The target was an actinomycete enzyme of the catechol 2,3-dioxygenase-like lactoylglutathione lyase family: MALDAIDPLPEAEFWRDLLGLQIIWQNDDFVALRGAAVLITVQRVADHRPPNWPTGEVPKQLHLELAVADLDDGERAAVALGATRASAQPSPDRWRVLIDPAGHPFCVTNQIPEP

The starting design was a 94-residue minibinder: GKYNGVTMTQEEKFERAKKFAERHGFSDPSIIINLIRPELLVIMFNKYNYEGDYYAFFYAKDGWVYVLFAEFDKKKNKYEVLEKEEYTIEEFLQ

In silico complex, binder last:
Amino acid sequence: MALDAIDPLPEAEFWRDLLGLQIIWQNDDFVALRGAAVLITVQRVADHRPPNWPTGEVPKQLHLELAVADLDDGERAAVALGATRASAQPSPDRWRVLIDPAGHPFCVTNQIPEP
Amino acid sequence: GKYNGVTMTQEEKFERAKKFAERHGFSDPSIIINLIRPELLVIMFNKYNYEGDYYAFFYAKDGWVYVLFAEFDKKKNKYEVLEKEEYTIEEFLQ
């Protein structure tokens, strides 16, 4: 999964610390993060503009969600690392919409069905 | 690409799951990273239409792909699994 940022290192450090990932490669313009099941890349984009949420009619290609044991704890952990809570929360008892340091929206949720 | 193996495999699995989901009328994909079980990557698709709020969850575990069809019960604030299908990874990628 690829994320654009004006400054890729702070963005990559956020996801590294939140998800427990490992930086496997970096330079001034790019960071690659690896976990057990996911690879995240963050690239420098000098004119990066964050996606619109919830009012932008930008078509969604892919949405990131994090399954956590507790919504309040998950939100608190993300905010402590540099996320902000989005102003619009359509269903705050089911998921929370957060904004990462580069302005990308993501959600935390406390439930998914087990296989 | 810039990264070998994991990203390409993940993208191939995602594209196959997307084709499968679209044949059943699902769209709007999400990748779910489970912070409790970080080895479990989940792809979720949804279908909001006159029939209600329905979801397809794709899991890969132990050489199998599981597809759970579920609805969200707003009164109970939880997913209810309606049907589960299983495939080997080889079957799913064909």

The site centred on the target strand from His63 to Ala67, which paired with binder residues 29 to 35 through backbone hydrogen bonds. Binder Ile31, Ile33 and Leu35 covered a hydrophobic patch that included target Leu19, Leu62, Leu64 and Leu66. The target's tail, Gln111 to Pro115, lay against binder Ile32, Phe57, Tyr59, Leu68 and Tyr79. All structures and binding outcomes here were predicted from modelled complexes, not measured. Each variant was made from the best design so far, called the parent.

## Variant 1: Y3S/T7I/L68I

The Y3S/T7I/L68I variant was predicted to bind about as well as the parent, which stayed. Ser3 gave up the binder loop's contact with target Phe30, and Ile7 in the first helix lost threonine's faint touch on target Leu39, so both contacts looked dispensable. On the fourth strand, Ile68 met target Pro113 and Pro115 just as the similarly sized leucine had.

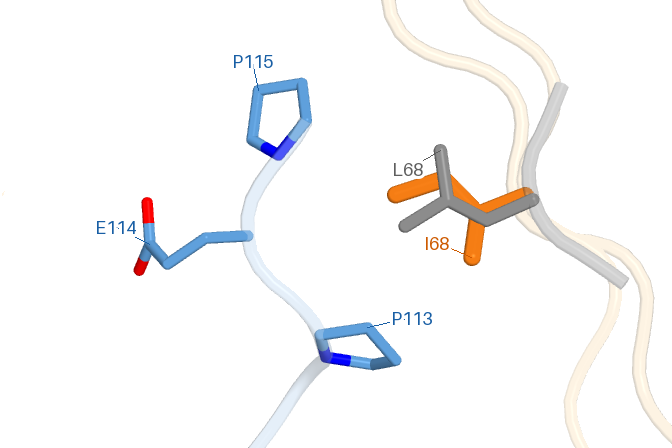
L68I beside target Pro113, Glu114 and Pro115, with the old side chain gray, the new one orange and target residues blue. These views use one predicted model apiece and draw its polar contacts as dashes; only those that persist from model to model count as bonds in the text.

## Variant 2: I32R

Next came I32R, and predicted affinity fell sharply. Binder Ile32, in the pairing strand, had rested against target Ile112; with arginine, the binder could not be placed reliably. A long, charged side chain probably suited this nonpolar contact poorly. The change was dropped.

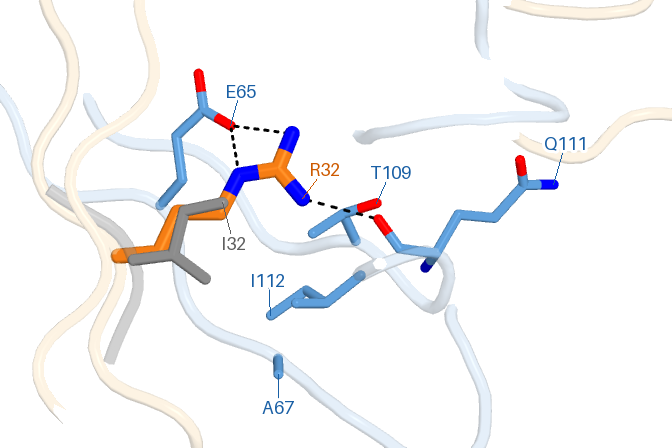
I32R among target Glu65, Ala67, Thr109, Gln111 and Ile112.

## Variant 3: S30K/N34W/K78V

With S30K/N34W/K78V, the parent remained by far the better predicted binder. Binder Ser30 had hydrogen-bonded to target Glu65, Asn34 had sat against target Ala67, and Lys78 had only grazed target Gln111. No trustworthy complex emerged. Larger side chains may have crowded the pairing strand, though no single change could be blamed.

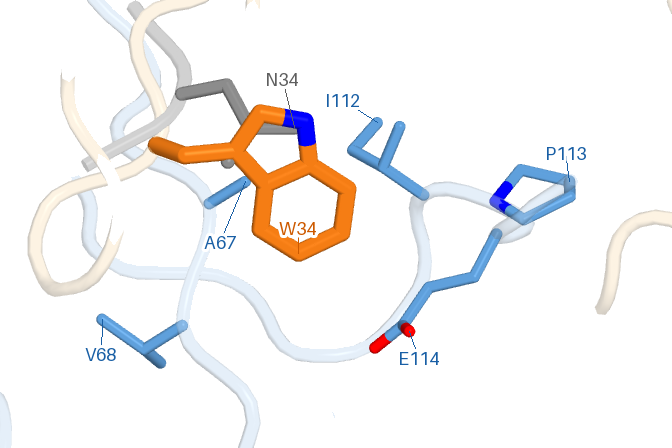
N34W near target Ala67, Val68 and Ile112 to Glu114.

## Variant 4: D28E

The D28E variant was essentially no different from the parent in computed binding and was not kept. Neither acid made lasting target contact from this binder loop, so lengthening the side chain at the same charge presumably mattered little.

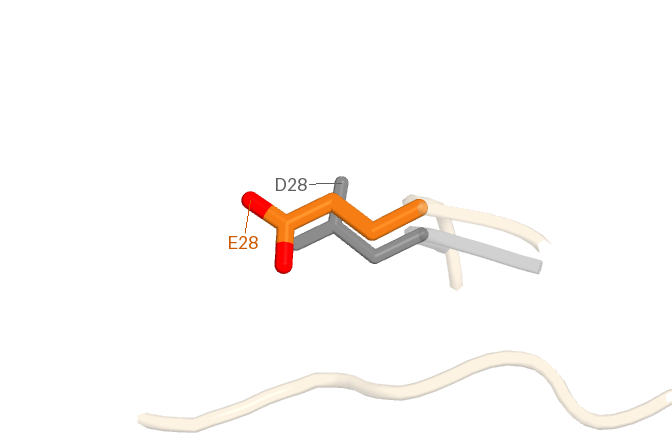
D28E, with no target residue close enough to draw.

## Variant 5: P29Y/M44Y/L68M

After P29Y/M44Y/L68M, modelled affinity worsened, and the parent stayed. Binder Tyr29 kept a hydrogen bond to target His63, Tyr44 gained one to target Glu65, and Met68 reached target Glu114 as well as the flanking prolines. However, binder positions 14, 29 and 31 all lost contact with target Leu62. Uncovering that leucine may have cost more than the new contacts returned.

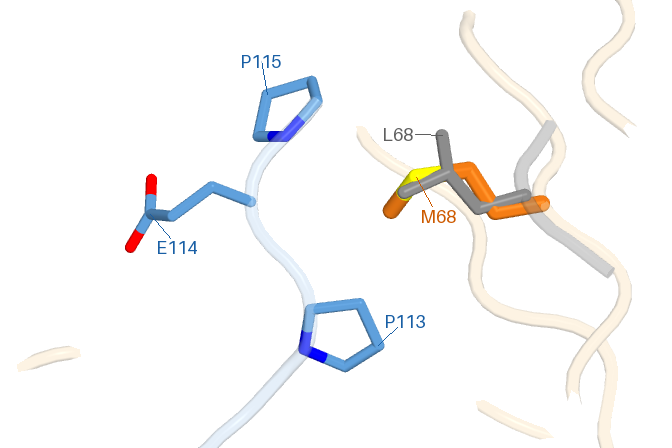
L68M alongside target Pro113, Glu114 and Pro115.

## Variant 6: F14Y/N34W/Y59L

Making F14Y/N34W/Y59L left the parent far ahead in predicted binding, and the variant had no dependable bound arrangement. Binder Phe14 had leaned on target Leu62, while Tyr59 had donated a hydrogen bond to the backbone of target Pro113, which leucine's side chain cannot do. Tryptophan again replaced Asn34 beside target Ala67, making it a suspect, although it was never tested alone.

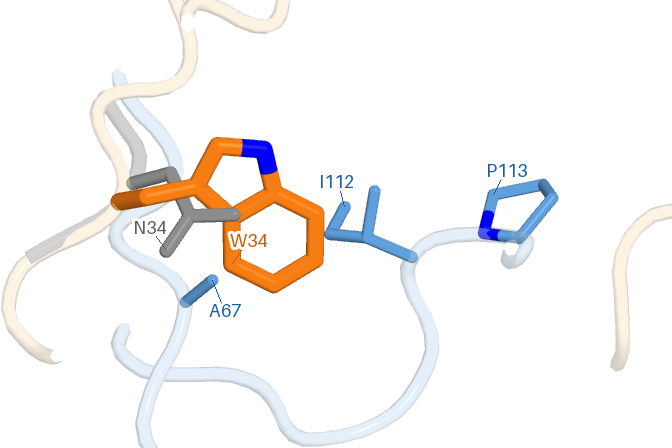
N34W with target Ala67, Ile112 and Pro113.

## Variant 7: L35F/P38I/Y59F

The L35F/P38I/Y59F variant was a much weaker predicted binder and was discarded. In the loop after the pairing strand, binder Leu35 had nestled among target Leu19, Leu66 and Val68, and Pro38 had brushed target Ala36 and Ala37. The changes added bulk, removed a rigid proline and deleted the Tyr59 hydroxyl that bonded to the target's tail. Without a credible complex, the cause stayed uncertain.

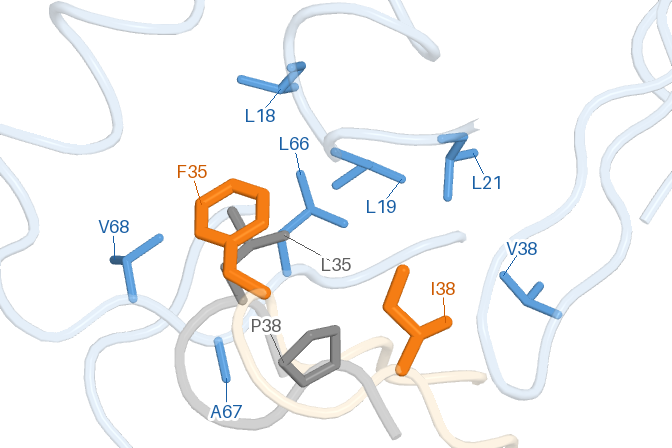
L35F and P38I near target Leu18, Leu19, Val38, Leu66 and Val68.

## Variant 8: A21R/P29M/I32M

For A21R/P29M/I32M, computed affinity dropped steeply, so the parent was retained. Binder Ala21 had made no regular target contact, whereas Pro29 had met target Leu62 and His63, and Ile32 had met target Ile112. The variant's placement was unresolved. Flexible methionines may have supported strand pairing less well than proline and a branched isoleucine.

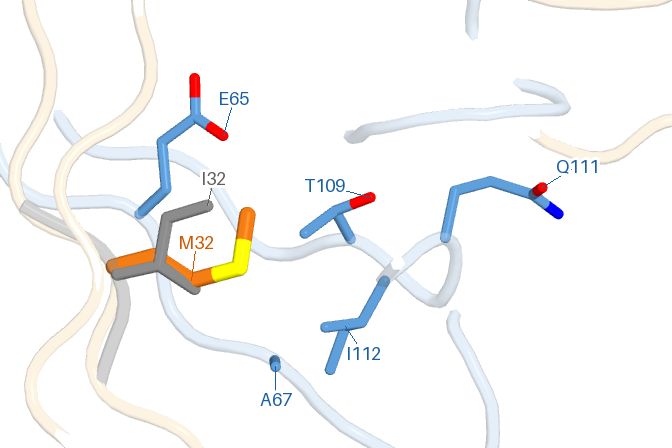
I32M surrounded by target Glu65, Ala67, Thr109, Gln111 and Ile112.

## Variant 9: N34M/I36R/L68W

With N34M/I36R/L68W, the parent was outperformed in predicted binding, and all three changes were carried forward. Binder Met34 kept asparagine's contact with target Ala67 and extended to target Ile112 and Glu114. Arg36 exchanged isoleucine's contacts with target Val68 and Ala69 for a salt bridge to target Glu114. Trp68 spanned target Pro113 to Pro115, where leucine had met only the prolines.

Binder Leu40 and Phe57 also gained tail contacts, although Tyr66 lost its own and Leu35 left target Val68. A fuller grip on the tail plausibly explained the gain, but the credit belonged to the set.

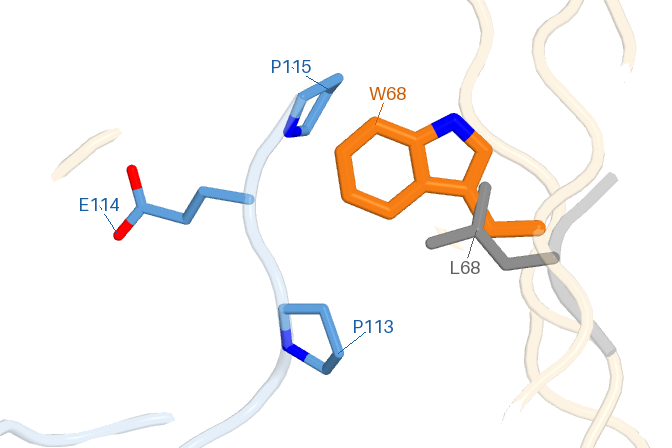
L68W beside target Pro113, Glu114 and Pro115.

## Variant 10: L35T/R37K/K84E

The L35T/R37K/K84E variant was predicted to bind far more weakly than the new parent and was dropped. Binder Thr35 only skimmed target Leu19 and lost leucine's backbone bond to target Ala67. Lys37 lost arginine's salt bridge to target Glu114, and binder Ser30 let go of target Glu65. Position 84 had no stable target contact with either charge. The pairing strand seemed to have loosened at both ends.

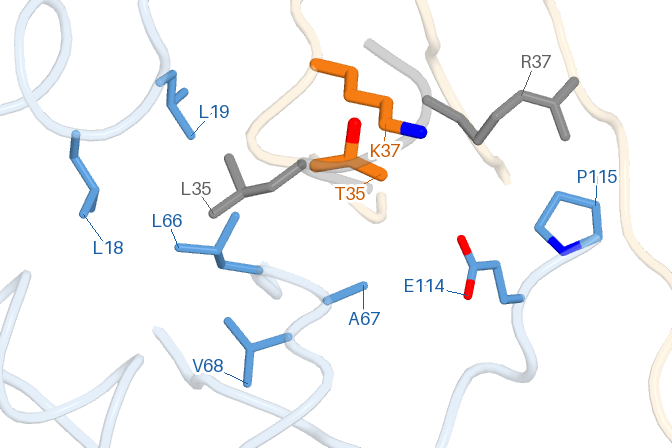
L35T and R37K with target Leu19, Leu66, Ala67, Glu114 and Pro115.

## Variant 11: Y55R

Then came Y55R. Predicted affinity improved, and this variant became the parent. On the binder's third strand, Tyr55 had hydrogen-bonded to target Arg94, while Arg55 only grazed target Trp95 and Gln111. Elsewhere, binder Ile32 reached target Glu65, Met34 reached target Pro115, and Asn77 gained a hydrogen bond to target Asp93. Binder Leu35 lost its backbone bond, Arg37 its salt bridge and Tyr79 its contact with target Pro113. This mixed exchange did not clearly explain the benefit, which may have been indirect.

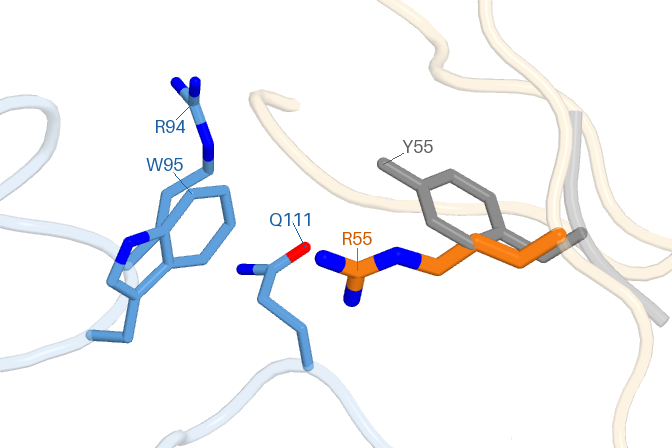
Y55R near target Arg94, Trp95 and Gln111.

## Variant 12: L35T

With L35T alone, the parent was roughly matched in modelled binding and stayed in place. Binder Thr35 gave up leucine's contact with target Leu19 but bonded to the backbone of target Ala67 through both its own backbone and its hydroxyl. Those bonds may have offset the lost packing, something threonine had not managed in variant 10, with other changes and an earlier parent.

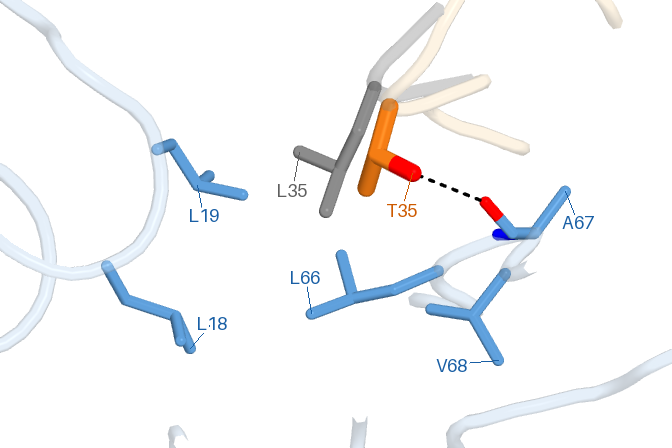
L35T among target Leu18, Leu19 and Leu66 to Val68.

## Variant 13: R37K

The R37K variant was about level with the parent in predicted binding and was not adopted. Binder Arg37 now only brushed the tail, and Lys37 kept the charge while hydrogen-bonding to the backbone of target Pro115. Variant 10's loss could therefore have reflected the combination, K84E or the earlier parent, in which Arg37 still formed a salt bridge.

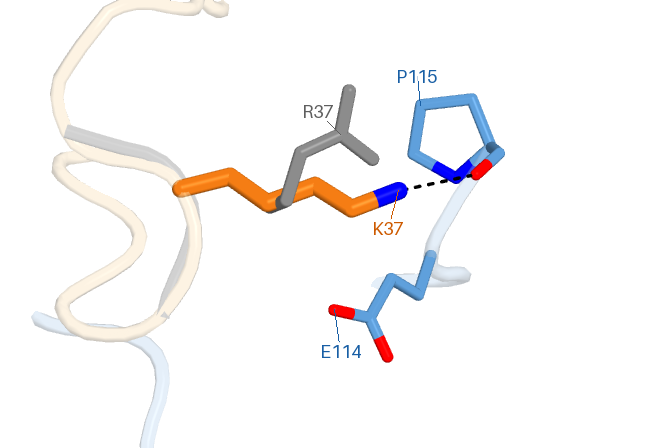
R37K next to target Glu114 and Pro115.

## Variant 14: K61R

After K61R, computed affinity held steady, and the parent stayed. Neither basic residue engaged the target from this spot on the binder's third strand. Binder Met34 slipped off target Pro115 at no apparent cost.

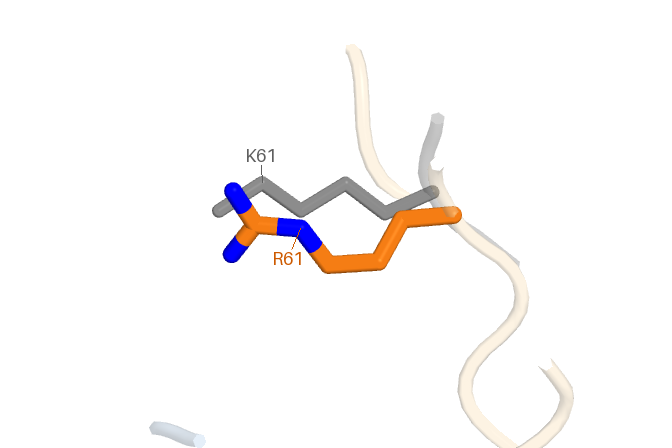
K61R, with no target residue near enough to show.

## Variant 15: W68R

Making W68R produced an approximate tie in predicted binding, so tryptophan stayed. Binder Trp68 had covered target Pro113 to Pro115, whereas Arg68 scarcely reached the last of these. Binder Met34 lost some tail contact, and the salt bridge to target Glu114 passed from binder Arg36 to Arg37. The large ring appeared unnecessary in this background.

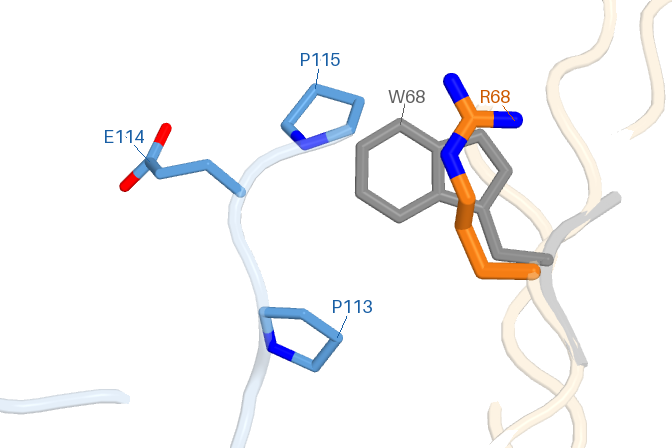
W68R alongside target Pro113, Glu114 and Pro115.

## Variant 16: Q10N/F14S/F57S

The Q10N/F14S/F57S variant was a far weaker binder in the prediction and was rejected. In the binder's helix, the shorter Asn10 lost the hydrogen bond to the backbone of target Leu39, and Ser14 no longer reached target Leu62. On the third strand, Ser57 lost target Ile112 and Pro113. Binder Pro29, Leu35 and Pro38 shed contacts too. Replacing aromatic rings with small polar groups probably left hydrophobic surfaces uncovered, though the changes were not separated.

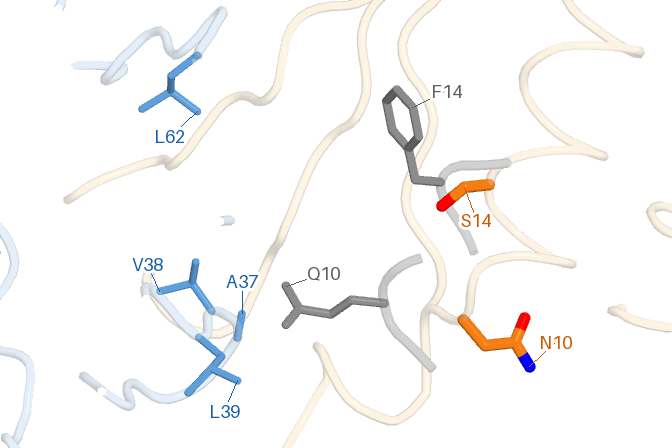
Q10N and F14S with target Ala37, Val38, Leu39 and Leu62.

## Variant 17: L35Y

For L35Y, predicted affinity worsened greatly, and leucine stayed. Binder Tyr35 met target Leu18 and Val68 instead of Leu19 and regained the backbone bond to target Ala67. Meanwhile, binder Pro38 and Asn77 lost their bonds to target Ala37 and Gln111, respectively. The ring was probably too bulky to fit without shifting the binder, consistent with the variant containing Phe35.

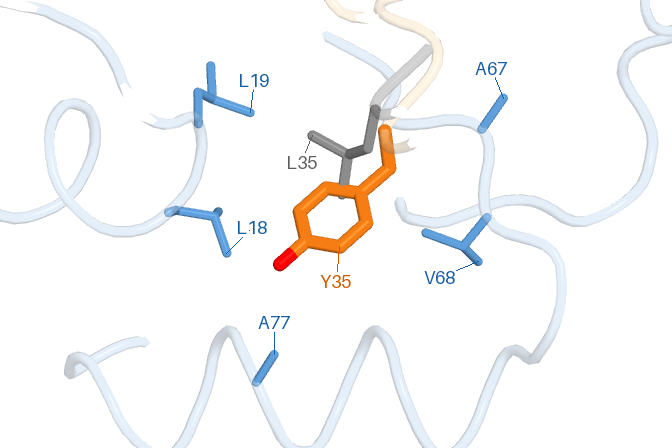
L35Y near target Leu18, Leu19, Ala67 and Val68.

## Variant 18: P38M

With P38M, the parent remained much the stronger predicted binder. Binder Pro38 had made a backbone hydrogen bond with target Ala37, while Met38 made only glancing contacts there and near target Leu19 and Leu21. Binder Leu35 recovered contacts with target Ala67 and Val68, evidently without compensating. Proline's rigidity may have held the loop in a shape suited to that bond.

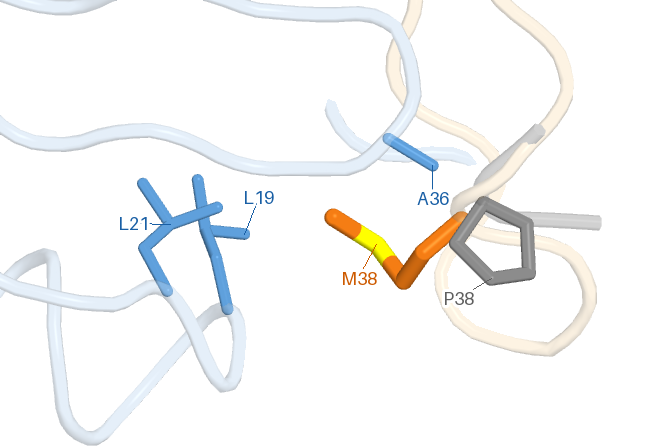
P38M beside target Leu19, Leu21 and Ala36.

## Variant 19: P29L/I31S/F57M

The P29L/I31S/F57M variant was expected to bind far more weakly than the parent and was dropped. No convincing complex was obtained. Binder Pro29 and Ile31 had covered target Leu62, with Ile31 also meeting target Leu64 and pairing with the target strand, while Phe57 had supported the tail. Serine at 31 likely removed a hydrophobic anchor, but the other changes could also have contributed.

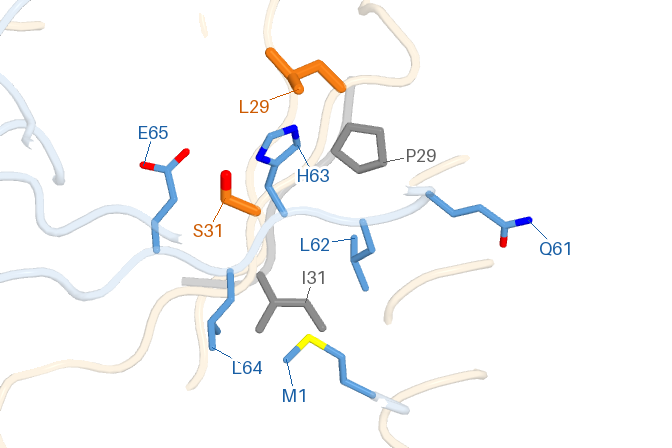
I31S and P29L laid onto the parent's pose, beside target Gln61 to Glu65.

## What the target wants

The best design carried N34M/I36R/Y55R/L68W and was predicted to bind far better than the start, with a confidently modelled interface: GKYNGVTMTQEEKFERAKKFAERHGFSDPSIIIMLRRPELLVIMFNKYNYEGDYRAFFYAKDGWVYVWFAEFDKKKNKYEVLEKEEYTIEEFLQ

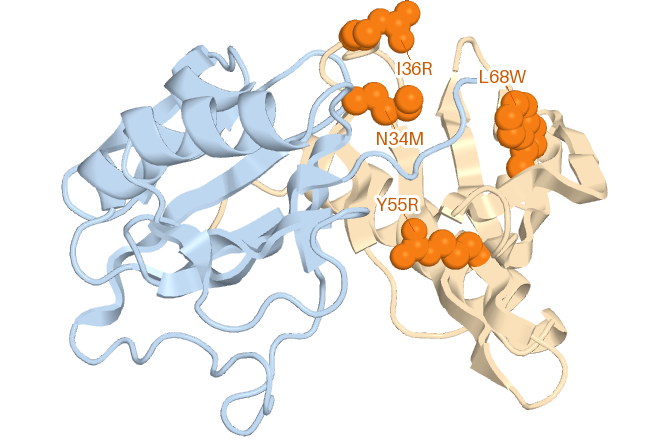
The whole final complex, with the target pale blue, the binder pale orange and side chains differing from the start as orange spheres.

The predictions favored a binder strand paired with target His63 to Ala67, with a small polar Ser30 bonding to target Glu65 and branched hydrophobic residues at 31 to 33. They also favored keeping target Leu62 covered by binder Phe14, Pro29 and Ile31, although that evidence came from combined changes. The following binder loop did best with proline at 38 and a modest side chain at 35, either leucine or, in the final background, threonine.

At the target's tail, the favored arrangement combined nonpolar Met34 and aromatic Phe57 and Tyr59 on the binder with an arginine near target Glu114. Binder position 68 was tolerant. Arginine at 55 was the only change that improved predicted binding alone, for unclear reasons.

The clearest things to avoid in the binder, by these predictions, were arginine at 32, tyrosine at 35 and methionine in place of Pro38. Combined changes also argued, less firmly, against tryptophan at 34, replacing Pro29 or Tyr59, and trimming the hydrophobic residues at 14, 31 or 57 to serine.